A site built from exposed β-strands and their neighbouring loops asks a binder to cover hydrophobic side chains while accommodating the polar groups among them. Here the site lay on a fimbrial protein from Enterobacter quasiroggenkampii, and the binder was a nanobody. Structures and binding outcomes were all computed, and nothing was measured.

Target sequence: MASSCEVDTGSEDQKVKIGTFSGKDFPSVGSTSSFKAMNINLSKCYGKLTTVQVKFSGMVDADNPALLAITDTGVDGTLASGVGVELLDNSGKSIAFNSGIPQTLELDEGNNTLSFLLRYKSTRFPVMPGEASAVMYFDLTYQ

Starting nanobody, numbered sequentially rather than by an antibody scheme: DVQLQASGGGSVQAGGSLRLSCVASQNISDFYVMGWYRQVPGSQRERVALIVLDTINYAGSVEGRFTISRDNAKNSIYLQMNNLKPEDSAVYYCRAVNDRVYWGQGTQVTVSS

Modelled complex:
Amino acid sequence: MASSCEVDTGSEDQKVKIGTFSGKDFPSVGSTSSFKAMNINLSKCYGKLTTVQVKFSGMVDADNPALLAITDTGVDGTLASGVGVELLDNSGKSIAFNSGIPQTLELDEGNNTLSFLLRYKSTRFPVMPGEASAVMYFDLTYQ
Amino acid sequence: DVQLQASGGGSVQAGGSLRLSCVASQNISDFYVMGWYRQVPGSQRERVALIVLDTINYAGSVEGRFTISRDNAKNSIYLQMNNLKPEDSAVYYCRAVNDRVYWGQGTQVTVSS
């Protein structure tokens, strides 16, 4: 019997925007912004599921492939440059994109929230402010 | 290093309430993940409740009965446990994360039927 959950947040892709920033927030390459939570909400997790594996993918930054690239998501205006988006687990460890290595999280019956952290991280100096959105994809494998 | 001191455990009859406290030795404003886990002997620690920045999540078995909170001024996080069940009996551990992961020493909760 195949067991799965419903994904309350919709599709497996998400536009990611953490917030606004200025170039002053990034005084050198590798500077980071404040964190923002990124949650995947699951419901109707039945069938005695105990874990879910999550893999993340997307277009990565040309200068730092550990980071998700800022991309044009259809919003007018100048794109930010010199930053990418870092994804982290609940232990503060960076999560790689496109690696095939899953994050394994516990599931309960019913509703679950899978919580991650996002931040901007500079890849160039100076950082130029602007539209700072990225597109992330995730795939779920239930167990 | 940061020390986490958990307290507030004890024995209570089913349907009762307990409030757990976890006091940090340093300012907790630097911690972006904080929470409670529990462990029954012979089992792995399981998540009870987490605060990830401003997002709170609960294990399904405790949702609606337990409430996690934090008080930055007191360098503390709390777990209010209501309508306790024998299945809630465990050692409860607090956890906090900044650039490192820190664990408290656990506090025993025993719920009798």
């Amino acid at each position: 019997m195949a067991s799965s959950c419903e994904v309350d947040t919709g599709s497996e892709d998400q536009k990611v925007k953490i917030g606004t920033f200025s170039g002053k927030d990034f005084p050198s390459v590798g500077s980071t912004s404040s964190f923002k939570a990124m949650n995947i909400n699951l419901s109707k997790c039945y069938g005695k599921l105990t874990t879910v594996q999550v893999k993340f993918s997307g277009m990565v930054d040309a200068d730092n492939p550990a980071l998700l690239a800022i991309t044009d998501t259809g919003v007018d205006g100048t794109l930010a440059s010199g930053v990418g988006v870092e994804l982290l687990d609940n232990s503060g460890k960076s999560i790689a994109f496109n690696s095939g290595i899953p994050q394994t999280l516990e599931l309960d019956e019913g509703n679950n929230t899978l919580s991650f952290l996002l931040r901007y991280k500079s890849t160039r100096f100076p950082v130029m402010p602007g539209e700072a959105s990225a597109v992330m994809y995730f795939d779920l494998t239930y167990q | 290093d940061v020390q986490l001191q958990a307290s507030g455990g004890g024995s209570v009859q089913a349907g009762g309430s307990l409030r757990l406290s976890c006091v940090a030795s340093q300012n907790i404003s630097d911690f972006y993940v904080m929470g409670w886990y529990r462990q029954v002997p012979g089992s792995q620690r399981e998540r009870v409740a987490l605060i990830v920045l401003d997002t709170i999540n609960y294990a399904g078995s405790v949702e609606g009965r337990f409430t996690i909170s934090r008080d930055n001024a007191k360098n503390s996080i709390y777990l209010q446990m209501n309508n306790l069940k024998p299945e809630d009996s465990a050692v409860y551990y607090c956890r906090a994360v900044n650039d490192r992961v820190y664990w408290g020493q656990g506090t025993q909760v025993t719920v009798s039927s």

Initially, binder Tyr32 in CDR1 and Val52 and Leu53 in CDR2 gathered around target Leu117. Binder Val33, Arg95, Val97 and Val101 met the target's Asn90–Ser91 loop. Binder Thr55 and Asn57 hydrogen-bonded to the strands, while framework Arg47 and Gly60 engaged target Asp108.

## Variant 1: position 100

Arg100→Gly in CDR3 gave a better predicted binder and became the current lead. Neither residue held a steady target contact, but binder Arg47 gained a salt bridge to target Glu106. The benefit was presumably indirect, perhaps through altered loop conformation or charge.

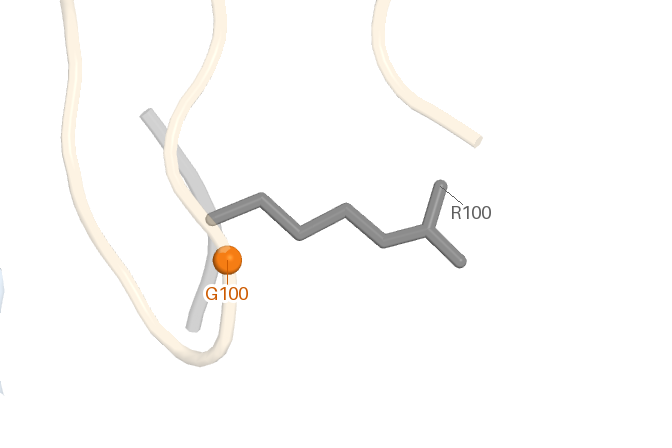
Arg100→Gly, with old side chains gray, new ones orange and target residues blue, although none lies close enough to appear here. Each close-up shows one of several predicted models, with close polar atoms joined by dashes; a bond that most other predictions lack is treated as absent in the text.

## Variant 2: positions 53, 57 and 101

Together, Leu53→Met, Asn57→Thr and Val101→Thr were predicted to be strongly deleterious. Met53 lost leucine's contact with target Lys36, Thr101 only grazed target Ser91, and the new salt bridge disappeared. Closer packing of Thr57 against target Thr113 evidently did not compensate.

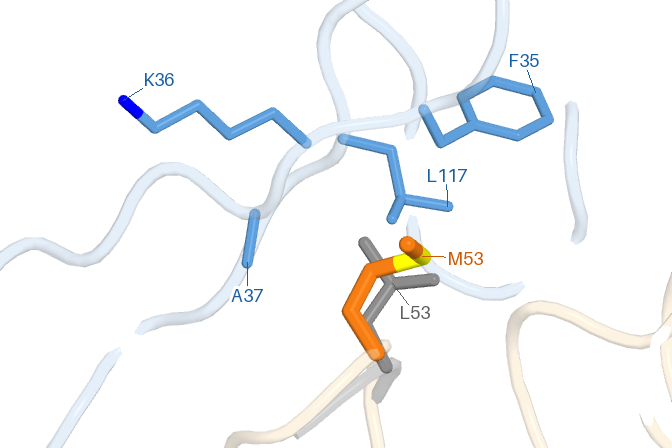
Leu53→Met beside target Phe35, Lys36, Ala37 and Leu117.

## Variant 3: positions 32 and 53

Tyr32→Thr with Leu53→Phe made a far poorer predicted binder, for which no reliable pose emerged. Both original residues had covered target Phe35 and Leu117. Shrinking one while enlarging the other may have spoiled their joint fit.

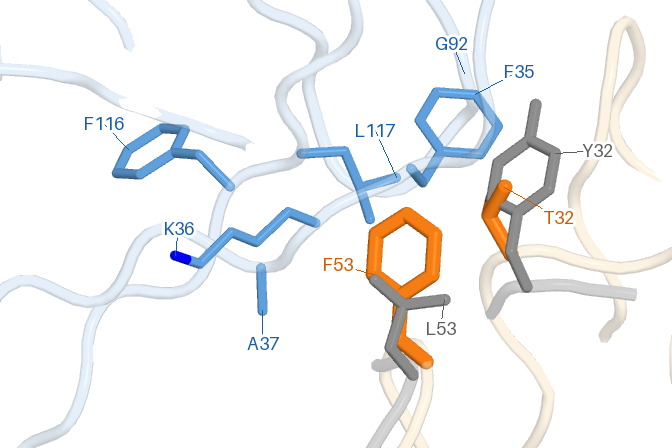
Leu53→Phe and Tyr32→Thr, overlaid on the lead's pose, near target Phe35, Ala37, Gly92 and Leu117.

## Variant 4: position 32

Tyr32→Leu was predicted to be neutral and was not retained. Leucine gave up target Gly92 but still lay against Phe35 and Leu117, suggesting that an aliphatic side chain could do most of the ring's work.

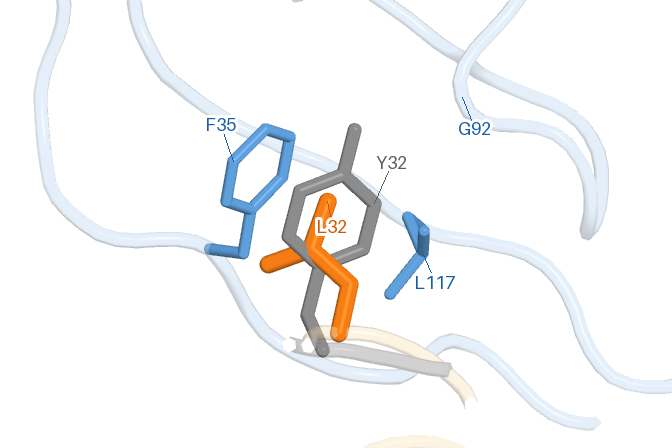
Tyr32→Leu with target Phe35, Gly92 and Leu117.

## Variant 5: positions 54 and 101

Combining Asp54→Glu and Val101→Asn produced a poorer predicted binder. Neither acid at position 54 engaged the target steadily, while Asn101 barely reached target Ser91, against which valine had packed. That loosening was a plausible cause, though not an isolated one.

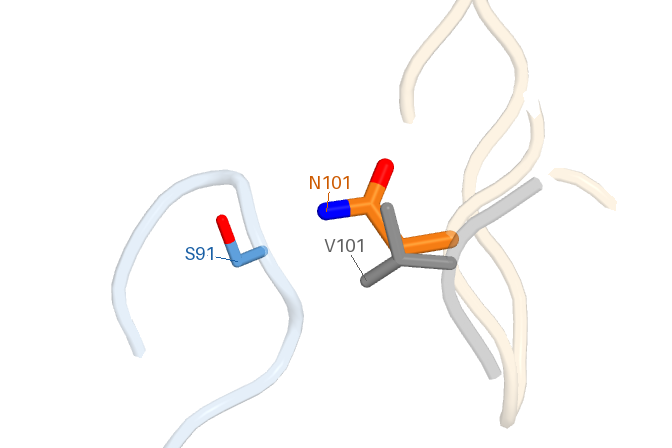
Val101→Asn next to target Ser91.

## Variant 6: positions 52, 53 and 97

The set Val52→Ile, Leu53→Tyr and Val97→Ala was predicted to be highly deleterious, and the nanobody could not be placed with confidence. In the lead, residues 52 and 53 shared target Leu117, and Val97 touched target Ser91. An aromatic ring at 53 again accompanied a large loss, but again alongside other substitutions.

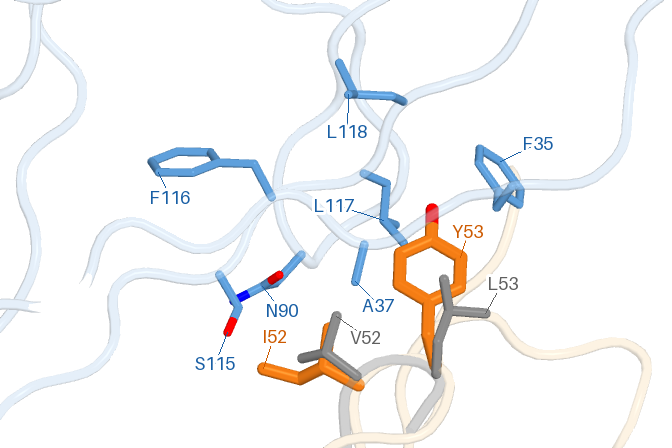
Leu53→Tyr and Val52→Ile, overlaid on the lead's pose, near target Phe35, Ala37, Ser115 and Leu117.

## Variant 7: position 52

Val52→Asn alone yielded a much poorer predicted binder with no dependable pose. Valine had rested on target Ser115 and Leu117. An amide there would probably shed water without finding adequate replacement hydrogen bonds.

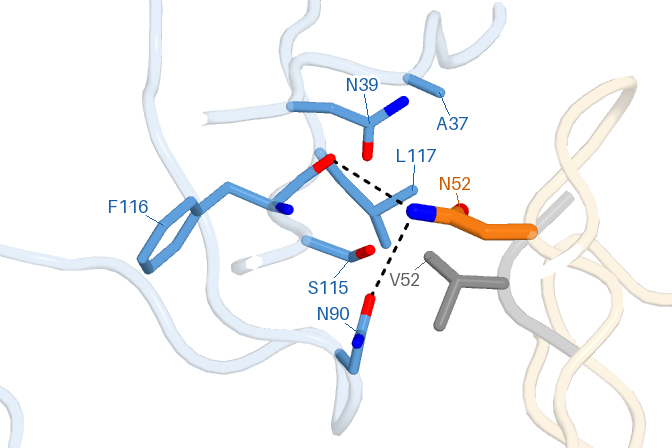
Val52→Asn among target Asn90, Ser115, Phe116 and Leu117.

## Variant 8: positions 50 and 52

Leu50→Tyr and Val52→Ile were jointly predicted to be beneficial, and both entered the current lead. Ile52 kept valine's contacts and also reached target Asn90 and Phe116, whereas Tyr50 only skimmed Asn90 and Ser115. Binder Asn57 gained a hydrogen bond to the backbone of target Thr113, and Tyr32 slipped off target Gly92. Isoleucine's extra carbon may have filled spare room, although tyrosine could have contributed.

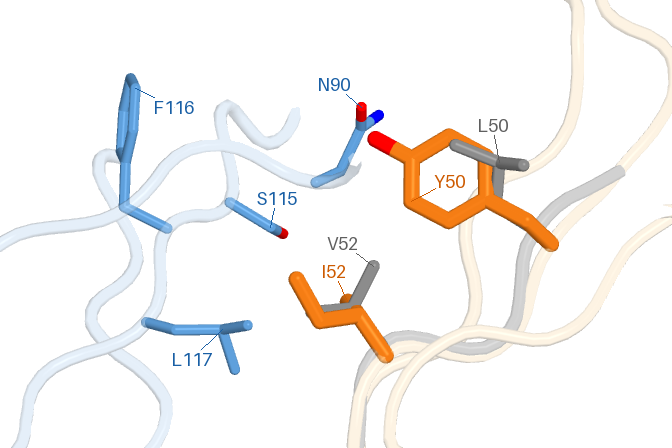
Val52→Ile and Leu50→Tyr facing target Asn90, Ser115, Phe116 and Leu117.

## Variant 9: positions 33 and 97

With Val33→Ile and Val97→Leu, the nanobody was a far poorer predicted binder. The larger residues still met target Asn90 and Ser91, respectively, but binder Val101 lost its hold on Ser91. Added bulk may have crowded this target loop.

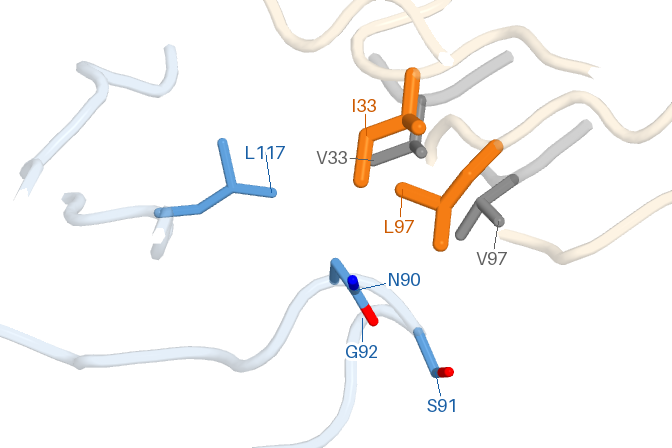
Val97→Leu and Val33→Ile near target Asn90, Ser91, Gly92 and Leu117.

## Variant 10: position 52

Ile52→Gln was predicted to be severely deleterious, leaving the binding mode uncertain. Isoleucine had nestled among target Asn90, Ser115, Phe116 and Leu117. As with asparagine, a polar amide seemed ill suited to such close packing.

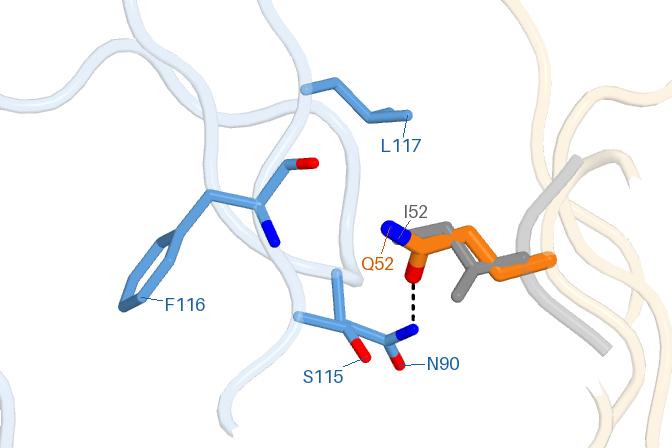
Ile52→Gln amid target Asn90, Ser115, Phe116 and Leu117.

## Variant 11: positions 32, 50 and 95

Tyr32→Leu, Tyr50→Asn and Arg95→His gave a much poorer predicted binder in a shifted pose. His95 hydrogen-bonded to the backbone of target Ser91 but lacked arginine's bond to the Asn90 backbone, and Asn50 remained marginal. Binder Leu32 and Ile52 both left target Leu117, and Arg47 parted from target Asp108. New packing by binder Tyr37 and Val97 did not compensate. Since Leu32 had been tolerated earlier, the other substitutions were the likelier causes.

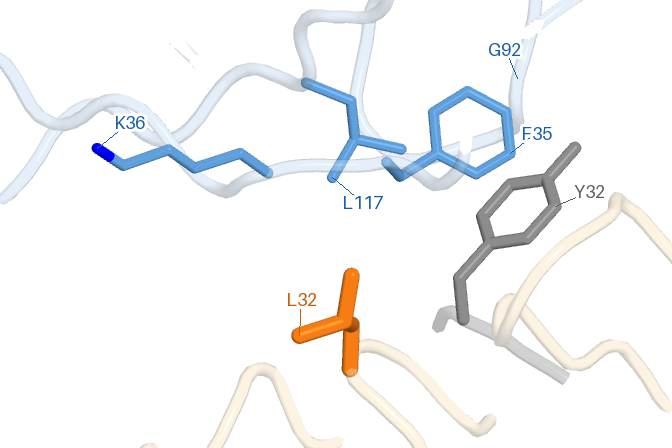
Tyr32→Leu with target Phe35, Lys36, Gly92 and Leu117.

## Variant 12: positions 30, 32 and 34

The CDR1 substitutions Asp30→Ser, Tyr32→Phe and Met34→Val were predicted to be beneficial, and all were carried forward. Phe32 kept target Phe35 and Leu117 and recovered Gly92, perhaps because the ring settled better without its hydroxyl. Residues 30 and 34 had no persistent target contact before or after, but could have helped shape the loop.

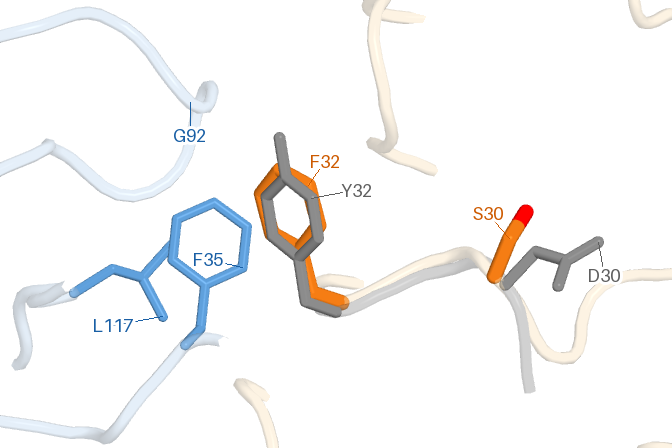
Tyr32→Phe and Asp30→Ser, shown with target Phe35, Gly92 and Leu117.

## Variant 13: positions 32, 52 and 57

The reversions Phe32→Tyr and Ile52→Val, combined with Asn57→His, made a far poorer predicted binder. Tyr32 kept the ring's contacts, but Val52 fell short of target Asn90 and Phe116. Although His57 added a hydrogen bond to target Ser115, binder Arg47 lost its salt bridges to Glu106 and Asp108. These losses apparently outweighed the gain.

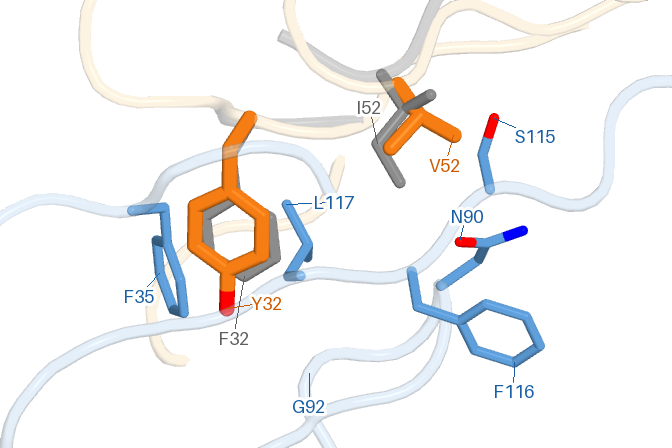
Ile52→Val and Phe32→Tyr against target Phe35, Asn90, Phe116 and Leu117.

## Variant 14: position 52

For Ile52→Phe, the predicted effect was strongly deleterious. The ring touched the same target residues as isoleucine, yet binder Arg47 and Arg95 lost backbone hydrogen bonds with target Glu106 and Asn90, respectively. An oversized side chain may have wedged the surfaces apart.

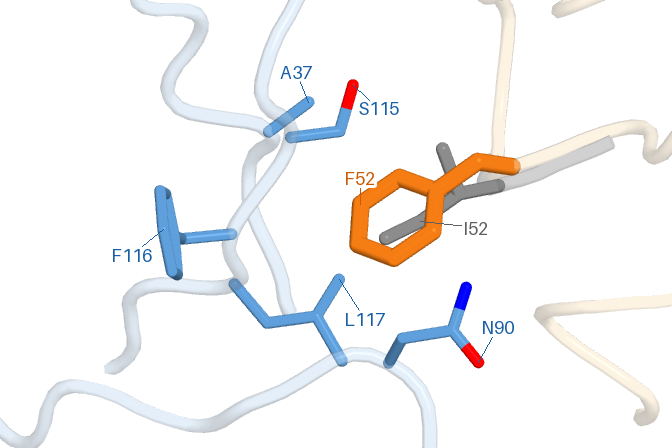
Ile52→Phe among target Ala37, Asn90, Ser115, Phe116 and Leu117.

## Variant 15: position 53

Leu53→Gln resulted in a much poorer predicted binder. Glutamine hydrogen-bonded to the backbone of target Ala37 but abandoned Phe35 and Leu117, and neighbouring Ile52 lost target Asn90. The polar bond seemed a poor exchange for hydrophobic cover.

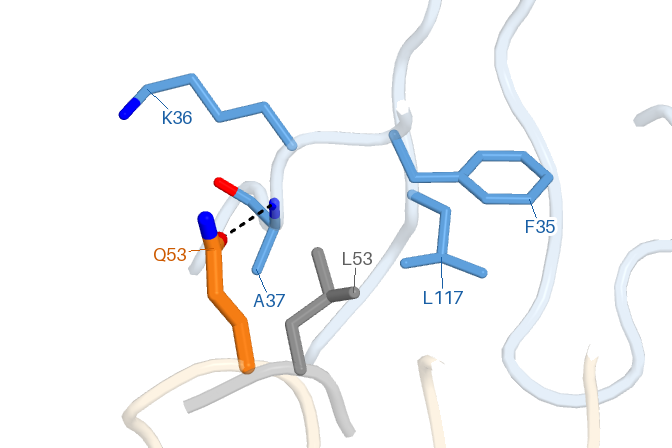
Leu53→Gln beside target Phe35, Lys36, Ala37 and Leu117.

## Variant 16: position 32

Phe32→Ser was predicted to be deleterious. Serine still touched target Phe35 and Leu117 but missed Gly92, and binder Arg47 lost its backbone hydrogen bond with target Glu106. Leucine had earlier missed Gly92 without penalty, so reduced nonpolar surface was the more likely explanation.

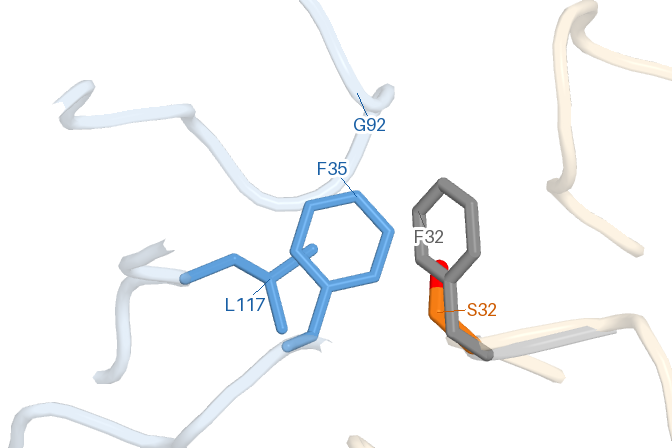
Phe32→Ser with target Phe35, Gly92 and Leu117.

## Variant 17: positions 58 and 97

Pairing Tyr58→His with Val97→Pro gave a far poorer predicted binder that lacked a credible pose. Tyr58 had only brushed target Asp108, while Val97 had leaned on target Ser91. Proline may have distorted the CDR3 backbone, but its effect was not tested separately.

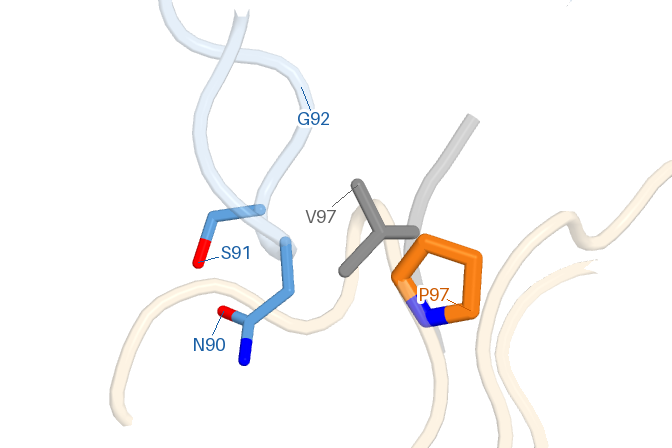
Val97→Pro near target Asn90, Ser91 and Gly92.

## What the site favored

Variant 12 was the best design overall, a far better predicted binder than the start, with a confidently modelled interface. It carried Asp30→Ser, Tyr32→Phe, Met34→Val, Leu50→Tyr, Val52→Ile and Arg100→Gly.

Final sequence: DVQLQASGGGSVQAGGSLRLSCVASQNISSFFVVGWYRQVPGSQRERVAYIILDTINYAGSVEGRFTISRDNAKNSIYLQMNNLKPEDSAVYYCRAVNDGVYWGQGTQVTVSS

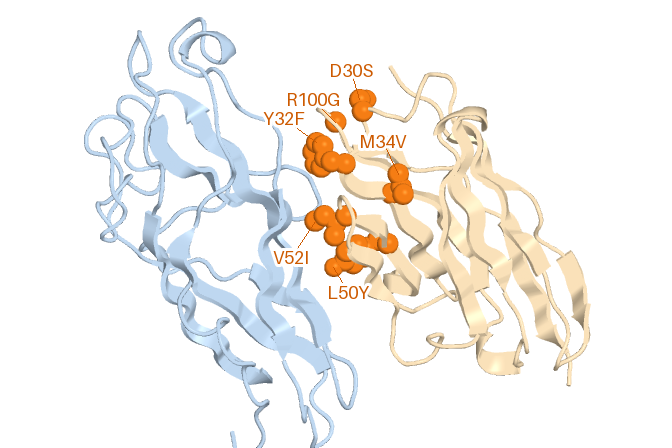
The final complex, with the target pale blue, the binder pale orange and side chains that differ from the start as orange spheres.

The predictions favored a closely fitted hydrophobic cluster over target Phe35 and Leu117, formed by binder positions 32, 52 and 53. Position 52 called for a branched aliphatic residue, with isoleucine in the best design, and leucine was unsurpassed at 53. Position 32 was more permissive, accepting an aromatic ring or leucine more readily than serine.

Around this cluster, the favored design paired binder Arg47 with target Glu106 and Asp108, and kept hydrogen bonds from binder Thr55, Asn57, Gly60 and Arg95. Compact valines at 33, 97 and 101 met the target's Asn90–Ser91 loop. The clearest predicted liabilities were amides at 52 or 53 and phenylalanine at 52. Combined substitutions argued, less directly, against aromatic rings at 53 and against replacing those valines.